# Nanobody edits against a RelE/StbE family toxin

The target was a RelE/StbE family addiction module toxin from *Leptotrichia wadei*.

Target sequence: MKYKVIIREKAEKQLNKLDNSIKLKIMRYIKQNLNETDNPKKFGKALRYNLKGFWRYQVENYRIIAKIEESELFILVVQINKRDKIYI

Starting nanobody, numbered sequentially rather than by an antibody scheme: QVQLVESGGGLVQAGGSLRLSCAASGRTFSYYAMGWFRQAPGKERESVAAISSSGSSTHYADSVKGRFTISRDNSKNTVYLQMNSLKPEDTAVYYCAAVNSYLSYSDGSAFYWGQGTQVTVSS

Folding the sequences together gives this model.
């Protein structure tokens, strides 16, 4: 079973604001490690408290926040922020 | 699973217009960003236009900016490409594709492809 990554609009807007070099690194990470994976949790950490049910992945100073939708096999990327930003 | 079927291609004189449609099947259509790609004989397939899942954001290849407009209607599971001021260089097979993001417009990011519709622009 392979998961498909969908980059949601908030995350798309956040990506579009980044310098091209880090944007490309994040997009490469998503393509190589998350898209079409059969193990979406492998490189991530489950979030807790007010973000329970979400997962995070790291690329340099940035965090990728995602929801794993097992019924449809999606990884929904919902935010991409520097690691010191407030989630959702 | 999403299935994509393009229509609206054909023969048109330079300066003319065509509107391509891409009918999607499947209940997850509104999750996907969508793109139009084209391939001329002897050339690699190239990105033409992309649109976000809601339709609020678009991206265009420099070669078609100002002439082509991508749009979508999620209630009809359909994506459109309005092509104006057509040139012989626009001659290609045009493909609709479901992609990760409208920012991700290379064909390596596509999940599903249509079979293509031929557009031929004569001088």
């Amino acid at each position: 079973m392979k998961y498909k990554v969908i980059i949601r609009e908030k995350a798309e807007k956040q990506l579009n604001k980044l310098d091209n070099s880090i944007k490309l690194k994040i997009m490469r990470y998503i393509k190589q490690n998350l898209n079409e994976t059969d193990n979406p949790k492998k490189f991530g950490k489950a979030l807790r408290y007010n973000l329970k049910g979400f997962w995070r992945y790291q690329v340099e100073n940035y965090r990728i926040i995602a929801k794993i939708e097992e019924s449809e096999l999606f990884i929904l990327v919902v935010q991409i922020n520097k690691r010191d930003k407030i989630y959702i | 699973q999403v299935q994509l079927v393009e229509s609206g291609g054909g023969l048109v004189q330079a300066g003319g217009s065509l509107r391509l449609s891409c009918a999607a099947s499947g209940r997850t259509f509104s999750y996907y960003a969508m793109g139009w790609f084209r391939q001329a004989p002897g050339k690699e397939r190239e990105s033409v236009a992309a649109i976000s899942s809601s339709g609020s954001s678009t991206h265009y290849a420099d070669s078609v900016k100002g002439r082509f407009t991508i749009s979508r209607d999620n209630s009809k599971n359909t994506v459109y490409l309005q092509m104006n001021s057509l040139k012989p260089e626009d001659t290609a097979v045009y493909y609709c594709a479901a992609v990760n993001s409208y920012l991700s417009y290379s064909d390596g990011s596509a999940f599903y492809w249509g079979q293509g519709t031929q557009v031929t622009v004569s001088s």

All structures and binding effects described here were computed, and none was measured.

## CDR2 and CDR3 at the target's helix

The first trial, Ser54→Gly in CDR2, gave a complex predicted to be about as tight as the starting one. The serine had hydrogen-bonded to Glu9 on a target helix, and glycine made that bond through its backbone, so the side chain seemed dispensable. The starting design remained the current lead.

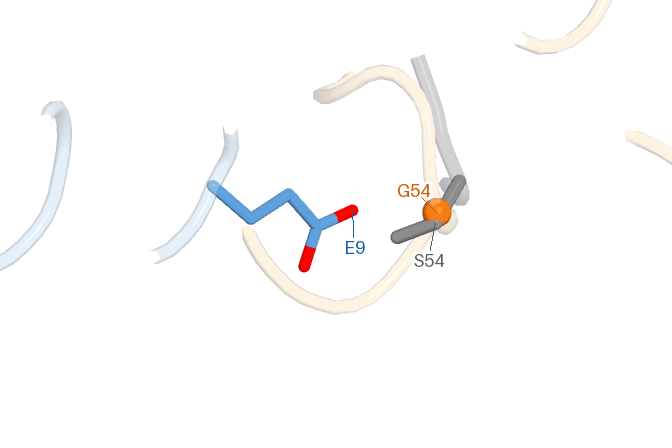
Ser54→Gly beside target Glu9, with the old side chain in gray, the new one in orange and target residues in blue. Here and below, any dashes link polar atoms that lie close in one sampled model; only those that persist from model to model count as bonds in the text.

Against the target, the Tyr102→Phe form in CDR3 was predicted to perform worse than the current lead. The tyrosine had rested against target Glu12 and bonded to it through the backbone, but the variant could not be placed reliably. Phenylalanine can make both kinds of contact, so they did not explain the loss.

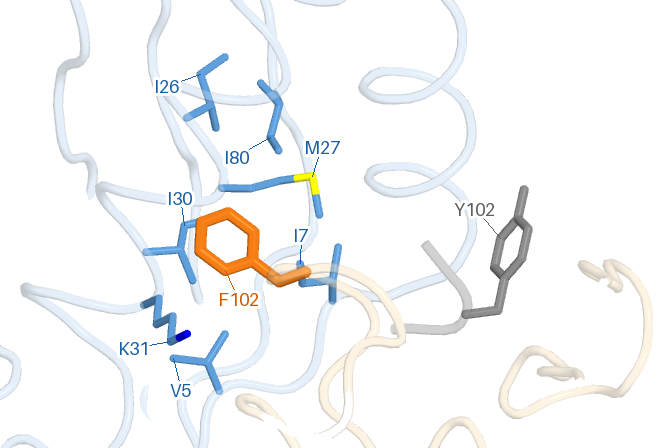
Tyr102→Phe laid onto the earlier design's pose, with target residues including Val5, Ile7, Met27 and Ile30.

For Ser57→Tyr in CDR2, the computed verdict was neutral, and the edit was not kept. The serine had no steady partner, whereas the ring lay against target Glu9. The binder's Ser56 lost its hydrogen bond to that glutamate, so one contact may simply have paid for the other.

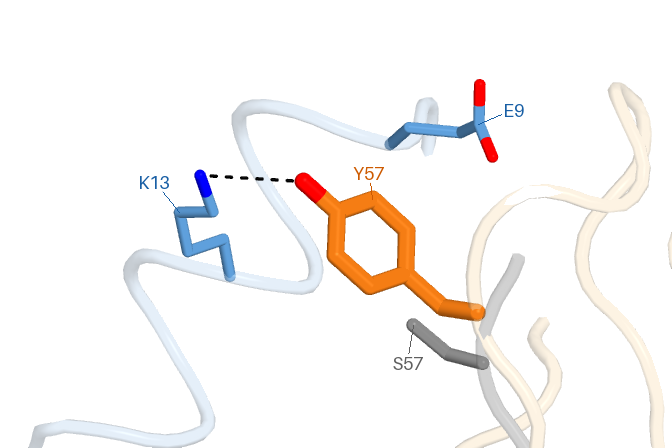
Ser57→Tyr with target Glu9 and Lys13.

## The target's strands and neighboring loops

With Phe111→Tyr in CDR3, the complex was predicted to be tighter, and this variant became the current lead. The ring still lay against target Lys4 and Asn35, while the added hydroxyl allowed hydrogen bonds to Asn35 and the backbone of Val5. Satisfying these polar groups apparently outweighed the loss of contact between the binder's Leu103 and target Leu15.

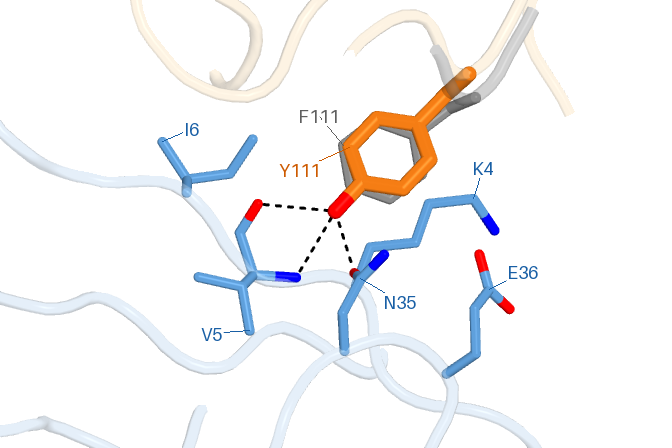
Phe111→Tyr with target Lys4, Val5, Ile6, Asn35 and Glu36.

The Arg27→Tyr form in CDR1 performed far worse than the current lead in the prediction. Arginine had formed a salt bridge with Glu72 in a target loop, and the uncharged tyrosine found no lasting partner. The binder's Thr28 also left Glu72 and Phe74, and its Tyr32 left Lys4, suggesting that the charge pair had steadied much of CDR1.

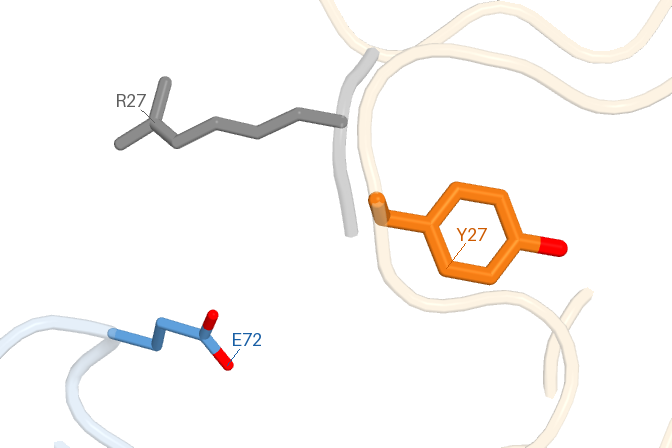
Arg27→Tyr with target Glu72.

Tyr111→Val was computed to be strongly detrimental. No dependable binding geometry emerged to replace the ring's contacts with target Lys4, Val5 and Asn35. Valine is short and has no hydroxyl, so it probably could supply neither the packing both aromatic residues had offered nor the hydrogen bonds of tyrosine.

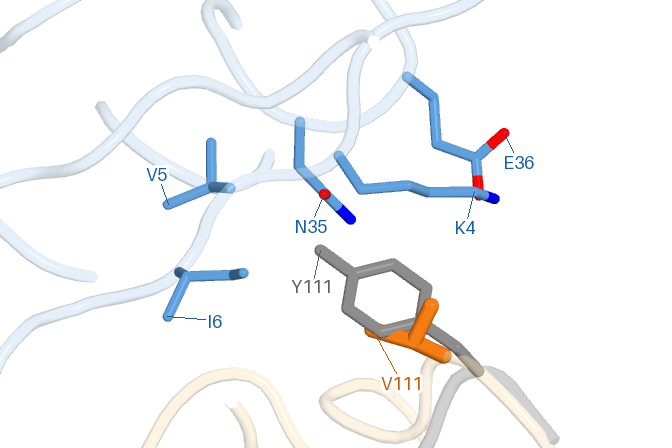
Tyr111→Val with target Lys4, Val5, Ile6, Asn35 and Glu36.

## CDR3 near Glu12 and CDR1 near Phe74

The Ser101→Arg variant in CDR3 was predicted to bind far less tightly than the current lead. Serine had sat against target Ile7 and Glu12, hydrogen-bonding to the latter. An arginine might seem a natural partner for glutamate, but the variant had no reliable pose, perhaps because the long side chain did not fit.

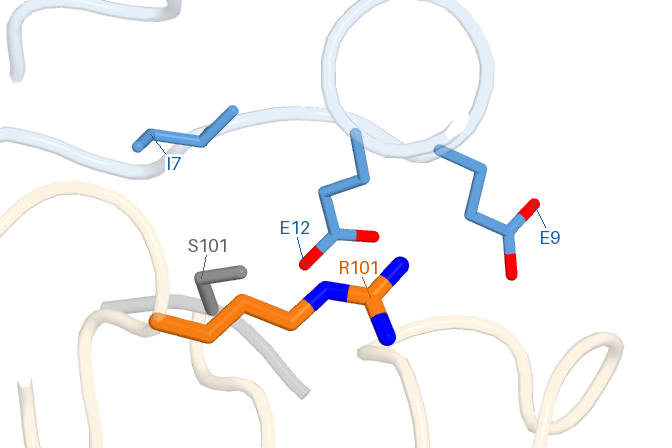
Ser101→Arg laid onto the earlier design's pose, with target Ile7, Glu9 and Glu12.

The modelled performance of Tyr32→Gln in CDR1 fell far below the current lead's. The ring had covered Lys4, Ile6 and Phe74 on the target's strands, whereas glutamine only grazed Ile6 and Phe74. In the binder's CDR3, Tyr111 lost its hydrogen bonds and Tyr112 stopped resting on Lys4, although Asn100 gained a bond to the target's Val5 backbone. A flexible amide seemed a poor substitute for a broad ring on this largely nonpolar patch.

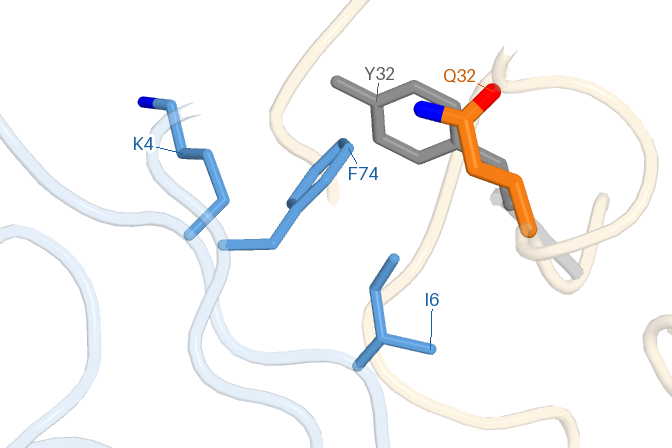
Tyr32→Gln with target Lys4, Ile6 and Phe74.

For Ser101→Leu, the computed verdict was a large loss. Leucine could not reproduce serine's hydrogen bond to target Glu12, and the model gave no trustworthy pose. Since a charged and a nonpolar replacement had both fared badly, the likely requirement beside target Ile7 was small size, a hydroxyl, or both.

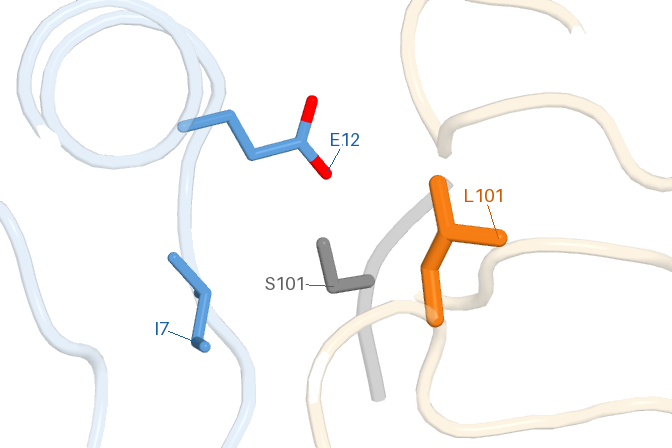
Ser101→Leu with target Ile7 and Glu12.

The Thr28→Asn variant in CDR1 was predicted to bind about as tightly as the current lead, which stayed in place. Threonine had touched target Glu72 and Phe74. Asparagine kept only Phe74, while the binder's Leu103 regained target Leu15. The position appeared to tolerate another modest polar side chain.

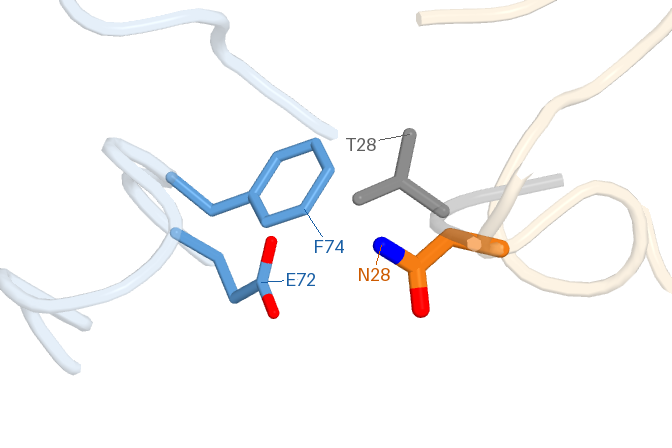
Thr28→Asn with target Glu72 and Phe74.

The Leu103→Gly form in CDR3 was expected to perform far worse than the current lead. Leucine had leaned against Glu12 and Asn16 on the target helix. Without it the binder shifted, and glycine merely brushed target Met27. Binder Tyr31 and Tyr102 picked up target Ile6 and Ile7, respectively, but Thr28 and Tyr32 each lost a contact, and Asn100 lost its backbone hydrogen bond with Ile7. Leucine's bulk, or its stiffer backbone, had probably held the loop in register.

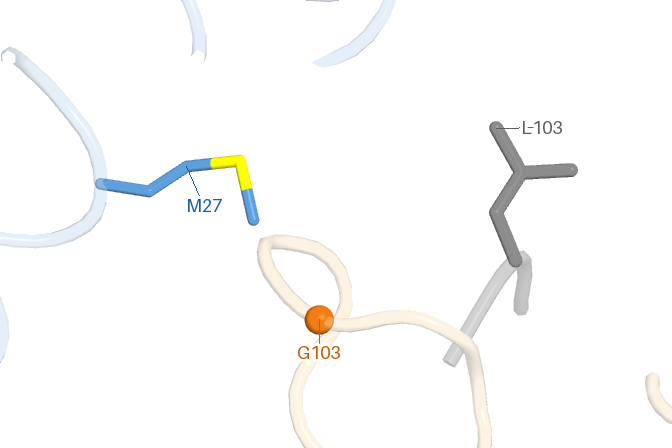
Leu103→Gly with target Met27, the old binder laid onto the new pose.

Tyr31→Gly in CDR1 was computed to be highly detrimental. The tyrosine had spanned target Glu72, Phe74 and Leu76, and without it the binder could not be positioned with any confidence. Removing the ring presumably uncovered that hydrophobic surface and may also have loosened the loop.

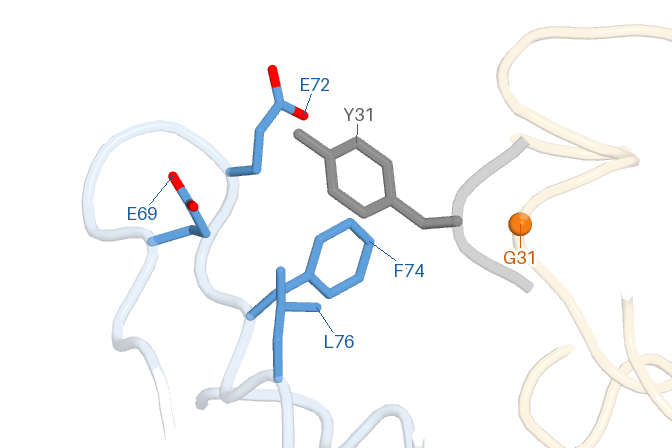
Tyr31→Gly with target Glu69, Glu72, Phe74 and Leu76.

## Around the Val5–Ile7 strand

The Asn100→Gln variant in CDR3 was predicted to bind more tightly and became the current lead, with Tyr111 carried along. Asparagine's steady contact by then had been a backbone-to-backbone hydrogen bond with target Ile7. Glutamine kept that bond and also settled against Val5 and Ile7. Its extra methylene probably gave it the reach to cover this nonpolar part of the strand.

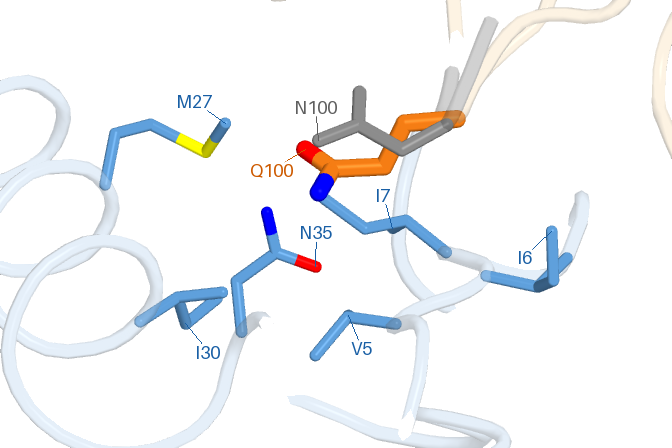
Asn100→Gln with target residues including Val5, Ile6, Ile7 and Asn35.

The Ala33→Phe form in CDR1 did far worse than the current lead in the model. Alanine had made no steady contact, and the new ring reached target Ile6 and Glu12. However, the binder's Gln100 lost its packing against Ile7, and its Tyr31 left Glu72. In CDR2, Ser52 and Ser54 gained contacts with target Glu9 while Ser57 lost its bond. The ring seemed to have won its contacts by crowding its neighbors.

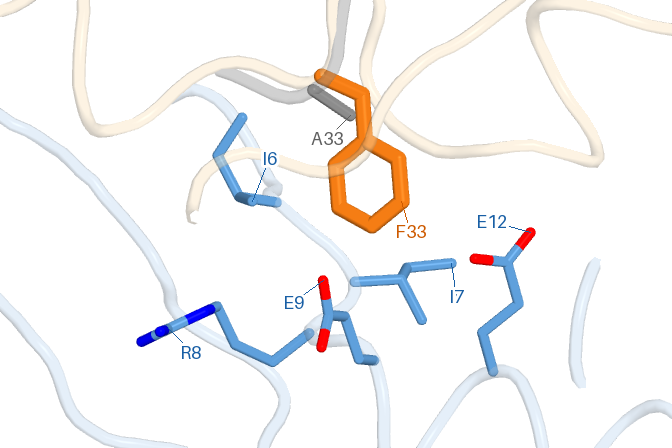
Ala33→Phe with target Ile6, Ile7, Arg8, Glu9 and Glu12.

Tyr102→Phe, tried now in the design carrying Gln100 and Tyr111, was computed to be detrimental. Tyrosine had lain against target Glu9 and Glu12. Phenylalanine stayed against Glu12 and made a backbone hydrogen bond to it, but lost Glu9. The setback in both backgrounds suggested that the more polar ring suited this acidic surface, although no hydrogen bond from the hydroxyl was seen.

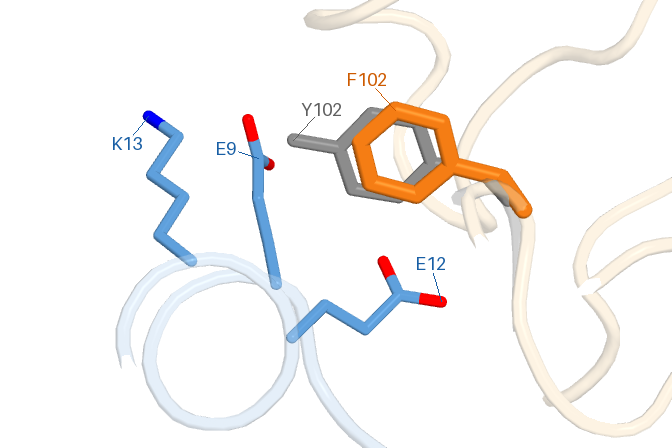
Tyr102→Phe with target Glu9, Glu12 and Lys13.

The Tyr32→Leu variant was predicted to bind much less tightly than the current lead. Leucine kept target Ile6 but missed Lys4 and Phe74. Binder Tyr31 left Glu72, Tyr111 gained packing against Val5, and the contacts around target Glu9 were reshuffled. Taken with the glutamine result, this suggested that the site needed the breadth of a ring and that hydrophobicity alone was insufficient.

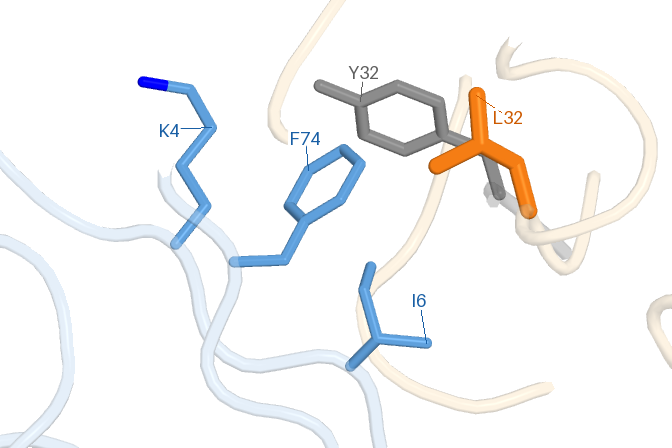
Tyr32→Leu with target Lys4, Ile6 and Phe74.

The Tyr31→Gln form was expected to perform worse than the current lead. Glutamine held on to target Phe74 but gave up Glu72 and Leu76, while the binder's Ser52 gained contact with Glu9. The loss was milder than glycine's had been in the earlier background, consistent with a side chain that covered part of the patch.

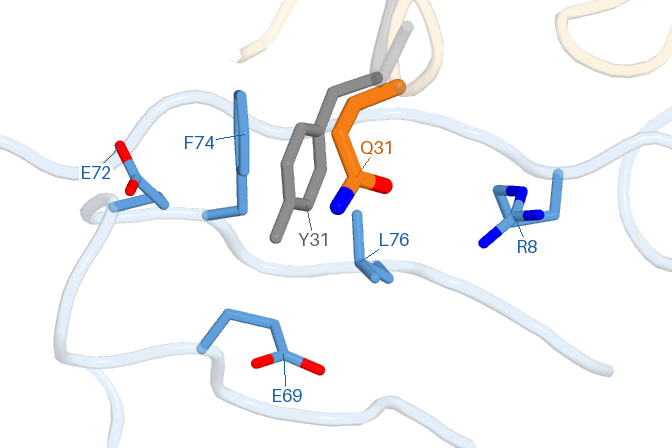
Tyr31→Gln with target Arg8, Glu69, Glu72, Phe74 and Leu76.

## The whole interface

The best design carried Asn100→Gln + Phe111→Tyr. It was predicted to bind far better than the starting nanobody, although the modelled interface was only moderately confident.

Final sequence: QVQLVESGGGLVQAGGSLRLSCAASGRTFSYYAMGWFRQAPGKERESVAAISSSGSSTHYADSVKGRFTISRDNSKNTVYLQMNSLKPEDTAVYYCAAVQSYLSYSDGSAYYWGQGTQVTVSS

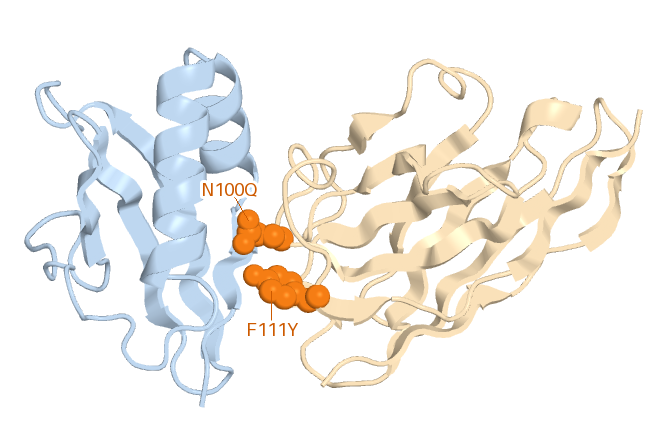
The final complex, with the target in pale blue, the binder in pale orange and the side chains that differ from the start as orange spheres.

Along the target's strands, the predictions favored broad rings and close fit. In the binder, that meant Tyr31 over target Phe74 and Leu76, Tyr32 across Lys4, Ile6 and Phe74, and Gln100 against Val5 and Ile7 with its backbone paired to the strand. Binder position 111 did best with tyrosine, whose ring met Lys4 and whose hydroxyl could bond to Asn35 and the Val5 backbone. A positive charge at binder position 27 suited target Glu72.

At the target helix, they favored a small serine at binder position 101 bonded to Glu12, tyrosine over phenylalanine at 102, and leucine's bulk at 103. Binder positions 28, 54 and 57 each tolerated the one substitution tried, without gain. The changes to avoid were shrinking the side chains at 31, 32, 103 or 111, removing the charge at 27, and adding bulk at 33 or 101. Both predicted gains came from lengthening, by a single heavy atom, a residue that already touched the target.